The target is the small subunit of exodeoxyribonuclease 7 from Actinomycetota, part of an enzyme that degrades single-stranded DNA.

Target sequence: MSGDDTPAPGTPVSFEEALGRLDRIVARLEGGEVGLEEALQLFEEGQRQVAVCRERLTAAKERIEELTGTSGDRPNQDAGDENPF

Starting binder, a 65-residue minibinder: NRKEELLEEARSLIERGKRKGENSRIMRFMEKEFDAVEKEFEEEDNDELVEKFARFYIAIVKKIQ

Predicted starting complex, target first:
């Protein structure tokens, strides 16, 4: 709830920050005397961090595919300024 | 490789938990989420993320089952 975790302006959680949070969650689960209720809370938080990582990677992959022409609607046929033959 | 071994371990633990535990509804929910994320990670080339994801599931399943 607190917005004072001081993330970079304009980005709530970066990919690297999400990875770091996930790493701490795993360490807590592996080393801890975590009860069931806390384990479920850590599970929900970990799922959220995984989702952030997935979203960041998916967006980056889509961007690369757009630039390289590997997207479905994009001319896979080496677009550029070449006229269709 | 290492991420594939961890993913297999996580899946095996989930399936054992489904059969063993009284928390089978939670284990089924976790299996569904694990499978969905694993499929999205099949084409993922960030091995560190996949390994952390697998370790996350291994750790949580061990606590719940």
């Amino acid at each position: 709830m607190s917005g004072d975790d001081t993330p970079a302006p304009g980005t709530p959680v970066s990919f690297e920050e999400a990875l770091g949070r996930l790493d701490r969650i795993v360490a807590r689960l592996e080393g801890g005397e975590v009860g069931l209720e806390e384990a479920l809370q850590l599970f929900e938080e970990g799922q959220r961090q995984v989702a952030v990582c997935r979203e960041r990677l998916t967006a980056a992959k889509e961007r690369i595919e757009e630039l390289t022409g590997t997207s479905g609607d994009r001319p896979n046929q080496d677009a550029g300024d070449e006229n269709p033959f | 490789n290492r991420k594939e071994e961890l993913l297999e371990e996580a899946r095996s633990l989930i399936e054992r938990g489904k059969r063993k535990g009284e928390n089978s509804r939670i284990m089924r929910f976790m299996e569904k989420e694990f499978d969905a994320v694993e499929k999205e990670f099949e084409e993922e080339d960030n091995d560190e993320l996949v390994e952390k994801f697998a370790r996350f599931y291994i750790a949580i399943v061990k606590k719940i089952q």

The site is mostly helical. Target residues such as L19, L22, V26, L40, F43 and V50 form a hydrophobic surface, accompanied by polar D23, E30, Q47, R54 and K61. The binder meets it with helices 2 and 3 and the loop between them.

All structures and binding effects here are computed; none are measured. Each mutant is compared with the template, the best design so far, and edits always refer to binder residues.

## Mutant 1: E40→R/R55→W

Q: Can the E40→R/R55→W mutant out-bind the template?

A: No, it is predicted to fall far short. In the template, E40 on helix 2 forms a salt bridge with target R54, while R55 on helix 3 pairs with target E30 and rests against V26. The mutant has no reliable bound model. Losing both charge pairs is a plausible cause, though the edits cannot be judged separately.

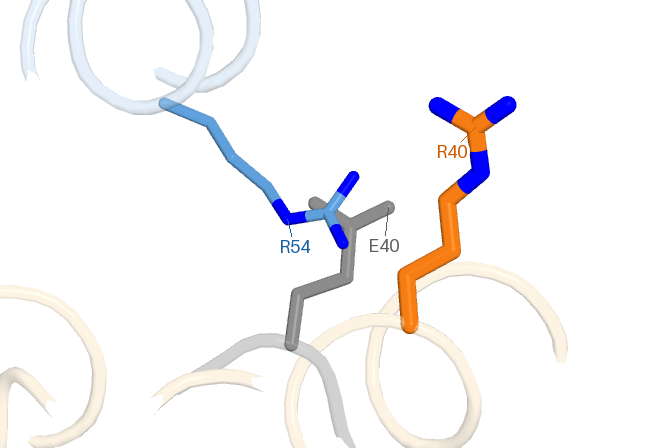
E40→R beside target R54, with the old side chain gray, the new one orange and target residues blue. Dashes in these pictures mark polar contacts in a single prediction; the text counts only contacts that most of the models share.

## Mutant 2: E33→L

Q: What would you expect E33→L to do to binding strength, if anything?

A: It is predicted to weaken it greatly. Binder E33, on helix 2, hydrogen-bonds to target Q47. A leucine side chain cannot make that bond, which may be why the mutant finds no convincing placement on the target.

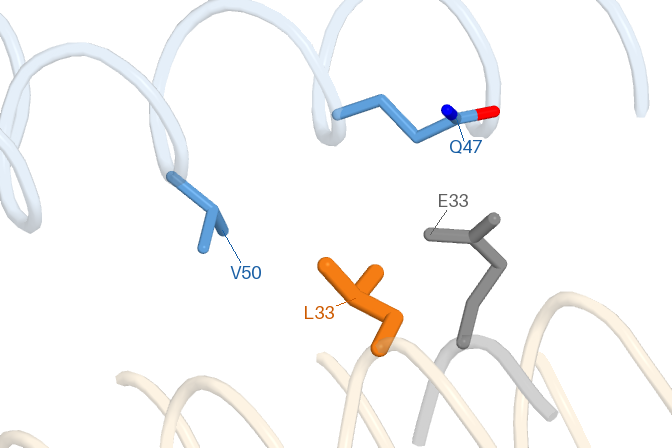
E33→L with target Q47 and V50.

## Mutant 3: I64→T

Q: Does I64→T improve binding, or is it a liability?

A: It is a predicted liability. Binder I64, near the end of helix 3, lies against target L36 and L40. Threonine is smaller and more polar, so it probably suits these leucines less well, although the mutant's bound arrangement is uncertain.

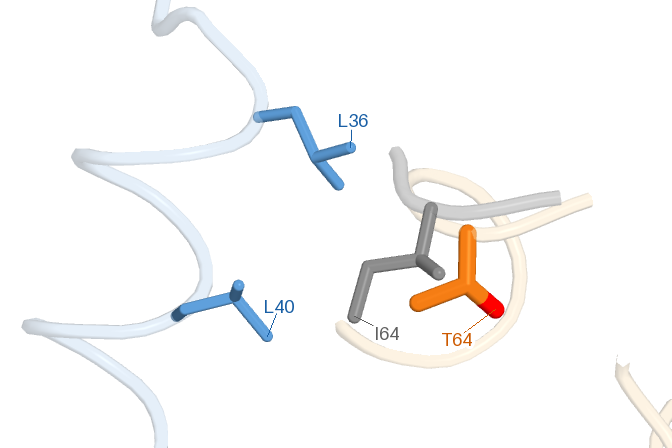
I64→T with target L36 and L40.

## Mutant 4: E33→H/F41→L

Q: Does E33→H/F41→L favour or disfavour binding to the target?

A: As modelled, it disfavours binding. On the template's helix 2, E33 bonds to target Q47 and F41 leans on target R54. No dependable complex shows what replaces these contacts. The result fits the earlier setback at position 33, but removing the aromatic ring at 41 could also contribute.

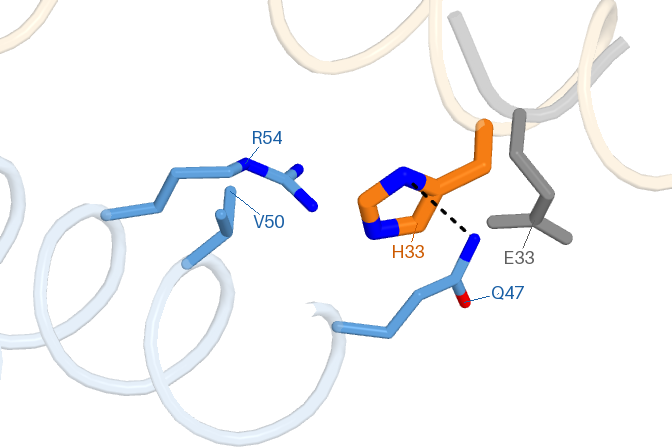
E33→H with target Q47, V50 and R54.

## Mutant 5: F56→L

Q: What is the expected binding outcome of F56→L?

A: Much improved predicted binding, and this mutant becomes the template. Binder F56, in the middle of helix 3, touches target L22, I25, V26, L29, F43 and G46. Leucine keeps only V26, F43 and G46.

Elsewhere, binder I60 gains target L40, and binder K63 gains a hydrogen bond to the backbone of target V34. Both lose target L29, and binder V37 loses target V50. Perhaps the ring is too bulky here, and leucine lets the helix settle more comfortably. Touching more residues need not mean fitting better.

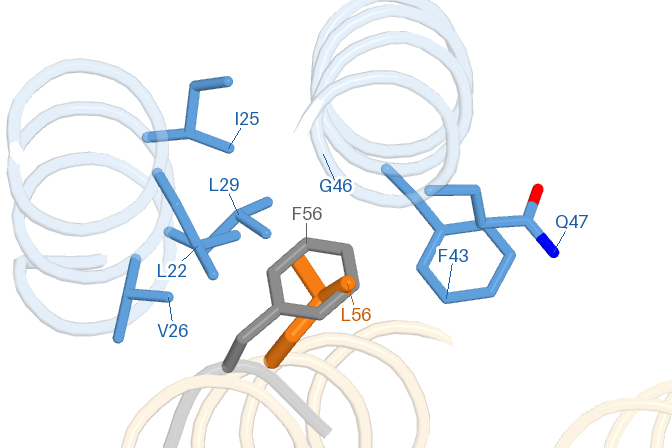
F56→L among target L22, I25, V26, L29, F43, G46 and Q47.

## Mutant 6: I60→F

Q: Is I60→F likely to hurt the interaction with the target?

A: No, the predicted interaction stays about the same. Either side chain at this helix 3 position meets target A39, L40 and F43. Binder A59 picks up a contact with target E30 without evident benefit, and the template keeps I60.

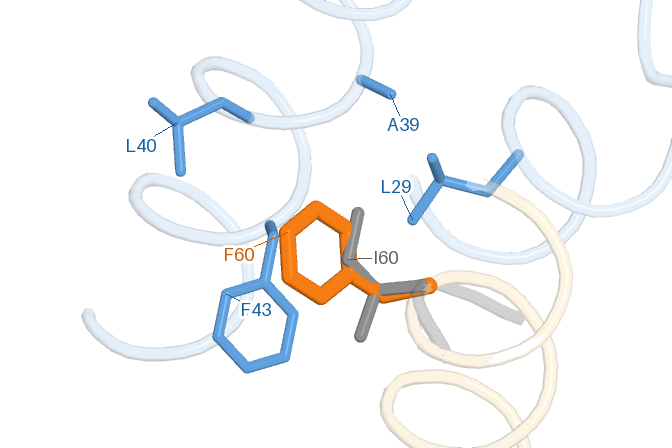
I60→F with target L29, A39, L40 and F43.

## Mutant 7: L56→V

Q: Can the L56→V mutant out-bind the template?

A: No, its computed binding falls far short. Binder L56 nestles against target V26, F43 and G46, whereas the valine mutant cannot be placed with confidence. Valine is shorter and branches next to the backbone, so it may both fail to reach this surface and suit the helix less well.

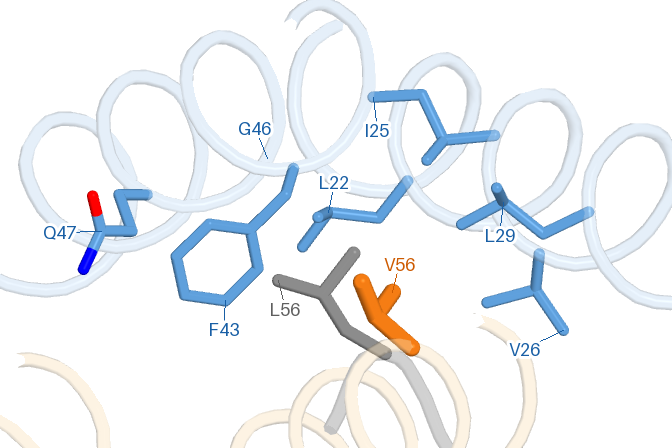
L56→V amid target residues including V26, F43 and G46.

## Mutant 8: L56→T

Q: What, if anything, should L56→T do to the strength of binding?

A: It is expected to weaken it sharply. Threonine is shaped much like valine and brings a hydroxyl to where leucine meets target V26, F43 and G46. No trustworthy complex emerges. Since nonpolar valine also fares badly, shape probably matters here, whatever polarity adds.

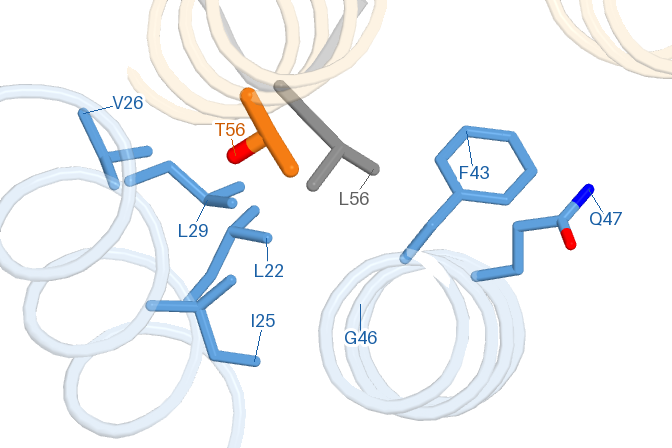
L56→T amid target residues including L22, V26 and F43.

## Mutant 9: F53→Y

Q: Is F53→Y an improvement to binding, or a liability?

A: A liability, by prediction. Both rings at this helix 3 position touch target V50, but binder V37 loses target R54 and binder L49 loses target L19. Accommodating the added hydroxyl may disturb the neighbouring packing.

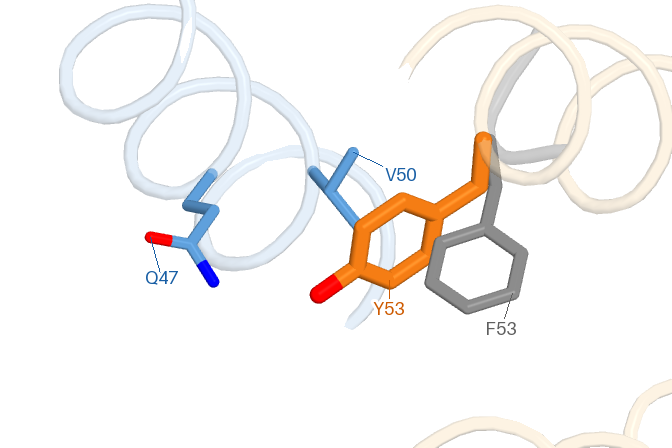
F53→Y with target Q47 and V50.

## Mutant 10: E40→N/L56→V

Q: Is binding favoured or disfavoured by E40→N/L56→V?

A: It is predicted to be strongly disfavoured. Neutral asparagine cannot reproduce binder E40's salt bridge with target R54, and valine shortens the side chain facing target V26, F43 and G46. The bound arrangement is unresolved. L56→V is very damaging alone, so this says little about E40→N.

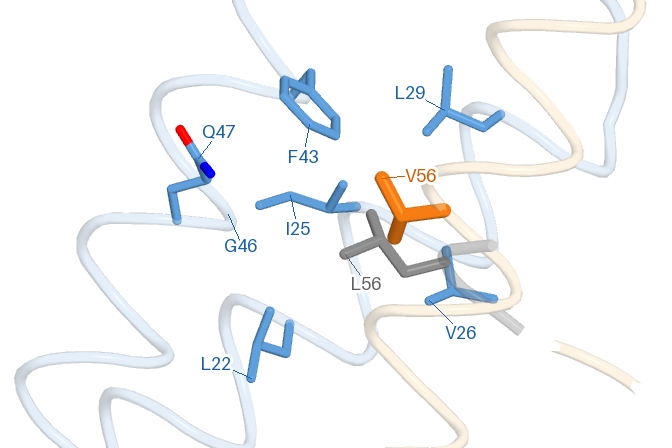
The L56→V edit near target V26, L29, F43 and G46.

## Mutant 11: E44→P

Q: What binding outcome is expected from E44→P?

A: Essentially unchanged predicted binding. In this template, loop residue E44 only grazes target K61, and proline makes no lasting contact. There seems to be little to lose, and the loop apparently tolerates proline's rigidity. The edit is not kept.

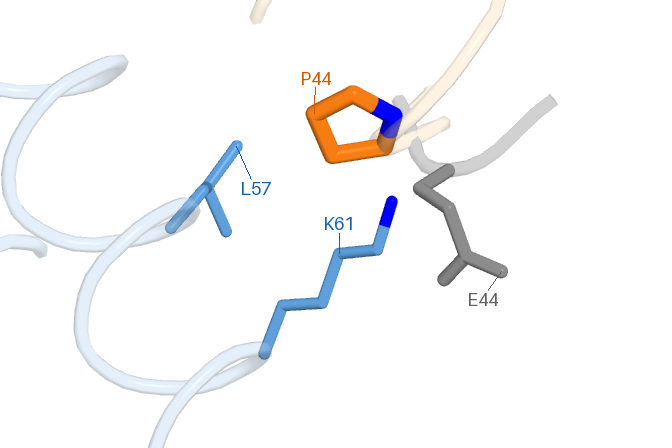
E44→P with target L57 and K61.

## Mutant 12: E44→D/R55→K

Q: Would E44→D/R55→K be likely to harm the interaction?

A: No, modelled binding holds about level. Binder D44 turns a glancing contact with target K61 into a salt bridge. Meanwhile, binder K55 merely brushes target V26 and E30, where arginine offers packing and a salt bridge. A gain and a loss may cancel, or both may be minor. Neither edit is carried forward.

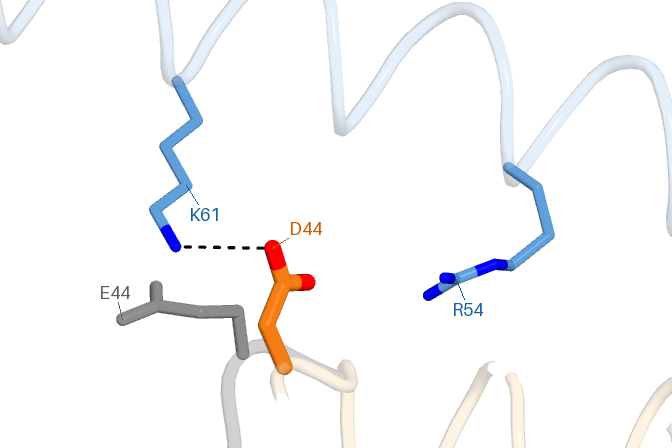
E44→D with target R54 and K61.

## Mutant 13: F41→Y

Q: Can the F41→Y mutant bind more tightly than the template?

A: No, it is predicted to fall short. Binder Y41 keeps the contact with target R54 and adds target V50, while binder V37 loses R54. Tyrosine may unsettle the packing around that arginine, but this exchange of contacts does not clearly explain the decline.

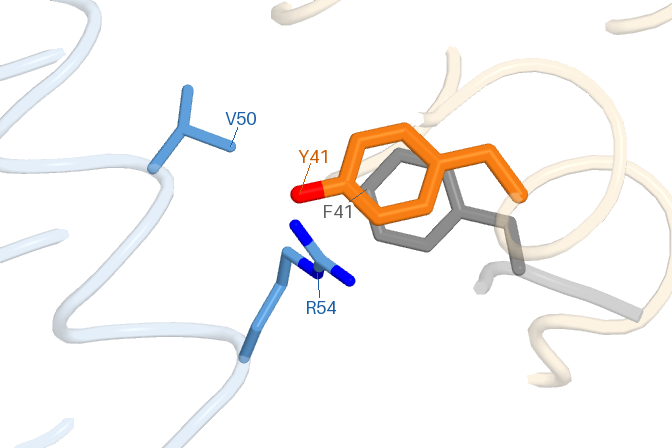
F41→Y with target V50 and R54.

## Mutant 14: S12→R/K52→S

Q: What would you expect S12→R/K52→S to do to binding, if anything?

A: It is predicted to strengthen it, and both edits enter the template. On helix 3, binder K52 lies along target L19, L22 and D23, forming a salt bridge with D23. Serine keeps L22 and hydrogen-bonds to D23 instead. A compact polar residue may fit more easily than a long, flexible lysine.

Position 12, on helix 1, has no stable target contact before or after. Arginine could still help by favouring the helix, so neither edit can take sole credit.

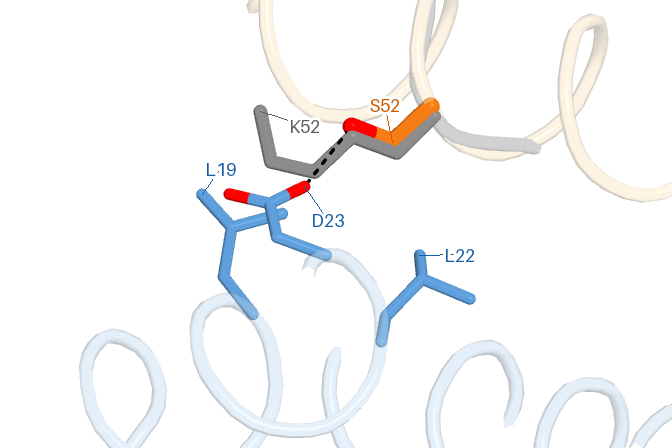
K52→S with target L19, L22 and D23.

## Mutant 15: E43→D

Q: Does E43→D improve binding, or work against it?

A: Neither; it is computed to be neutral. This binder loop position makes no persistent target contact with either side chain, and the edit conserves its charge, which probably explains the tie. The template stands.

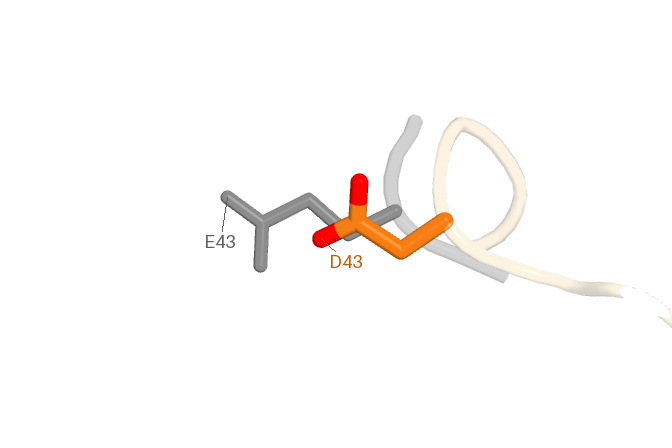
E43→D, with no target residue near enough to draw.

## Mutant 16: I60→F

Q: On the template that now carries R12 and S52, does I60→F favour or disfavour binding?

A: It is predicted to do neither. Phenylalanine again covers the same target residues as isoleucine, A39, L40 and F43, while binder K63 loses target A39. This patch appears to accept either hydrophobic shape, and I60 stays.

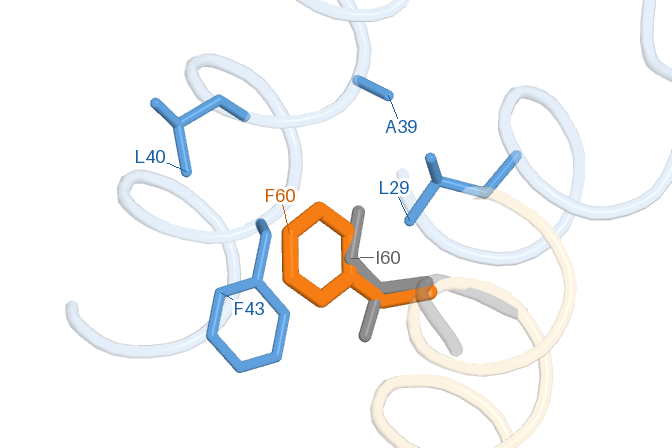
I60→F beside target L29, A39, L40 and F43.

## Mutant 17: D45→S/E48→P

Q: What is the expected effect of D45→S/E48→P on binding?

A: Predicted binding is about unchanged. Binder loop position 45 has no regular target contact in either form. On helix 3, E48 rests on target L19, which proline only skims. Binder N46 gains target F15 and binder I64 gains target L36, possibly compensating. Neither edit is kept.

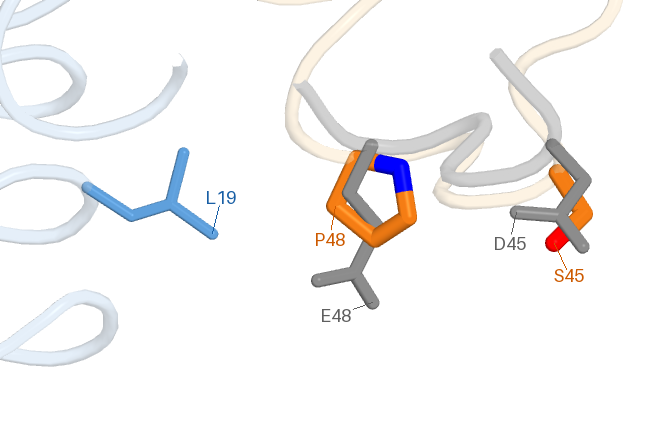
E48→P and D45→S with target L19.

## What this target wants from a binder

The best design carries S12→R/K52→S/F56→L. It is predicted to bind far better than the starting binder, with a confidently modelled interface.

Final sequence: NRKEELLEEARRLIERGKRKGENSRIMRFMEKEFDAVEKEFEEEDNDELVESFARLYIAIVKKIQ

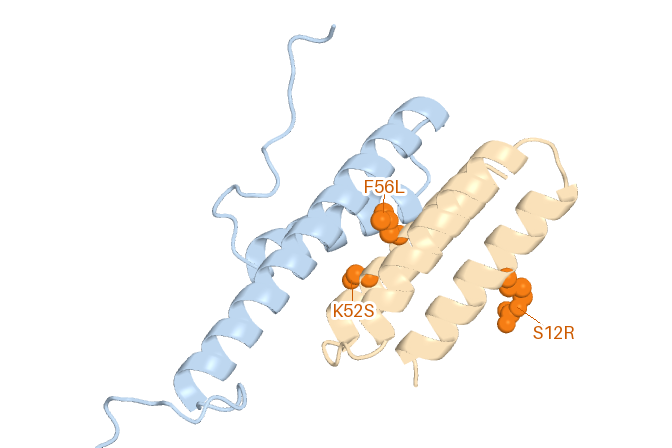
The final complex, with the target pale blue, the binder pale orange and side chains that differ from the start as orange spheres.

The predictions favour a well-fitted hydrophobic face on binder helix 3. Leucine is the best residue tried at 56, against target V26, F43 and G46. Position 53 prefers phenylalanine to tyrosine against target V50, while 60 accepts isoleucine or phenylalanine. Binder M30, L49, Y57 and A59 add packing, though no mutant tests them.

Polar contacts surround this face. Binder E40 and R55 pair with target R54 and E30, binder Y57 bonds to target Q47, and binder K63 bonds to the backbone of target G32 and V34. Binder V37 and F41 also lie against target R54. A small hydrogen-bonding serine at 52 is favoured opposite target D23, at least alongside R12 in the binder. The loop edits tried at 43 to 45 make little difference.

The predictions argue against valine, threonine or phenylalanine at 56, tyrosine at 41 or 53, and the combination E40→R/R55→W. They also favour keeping E33 and I64, although that evidence comes from the starting binder and neither makes a steady contact in the final complex.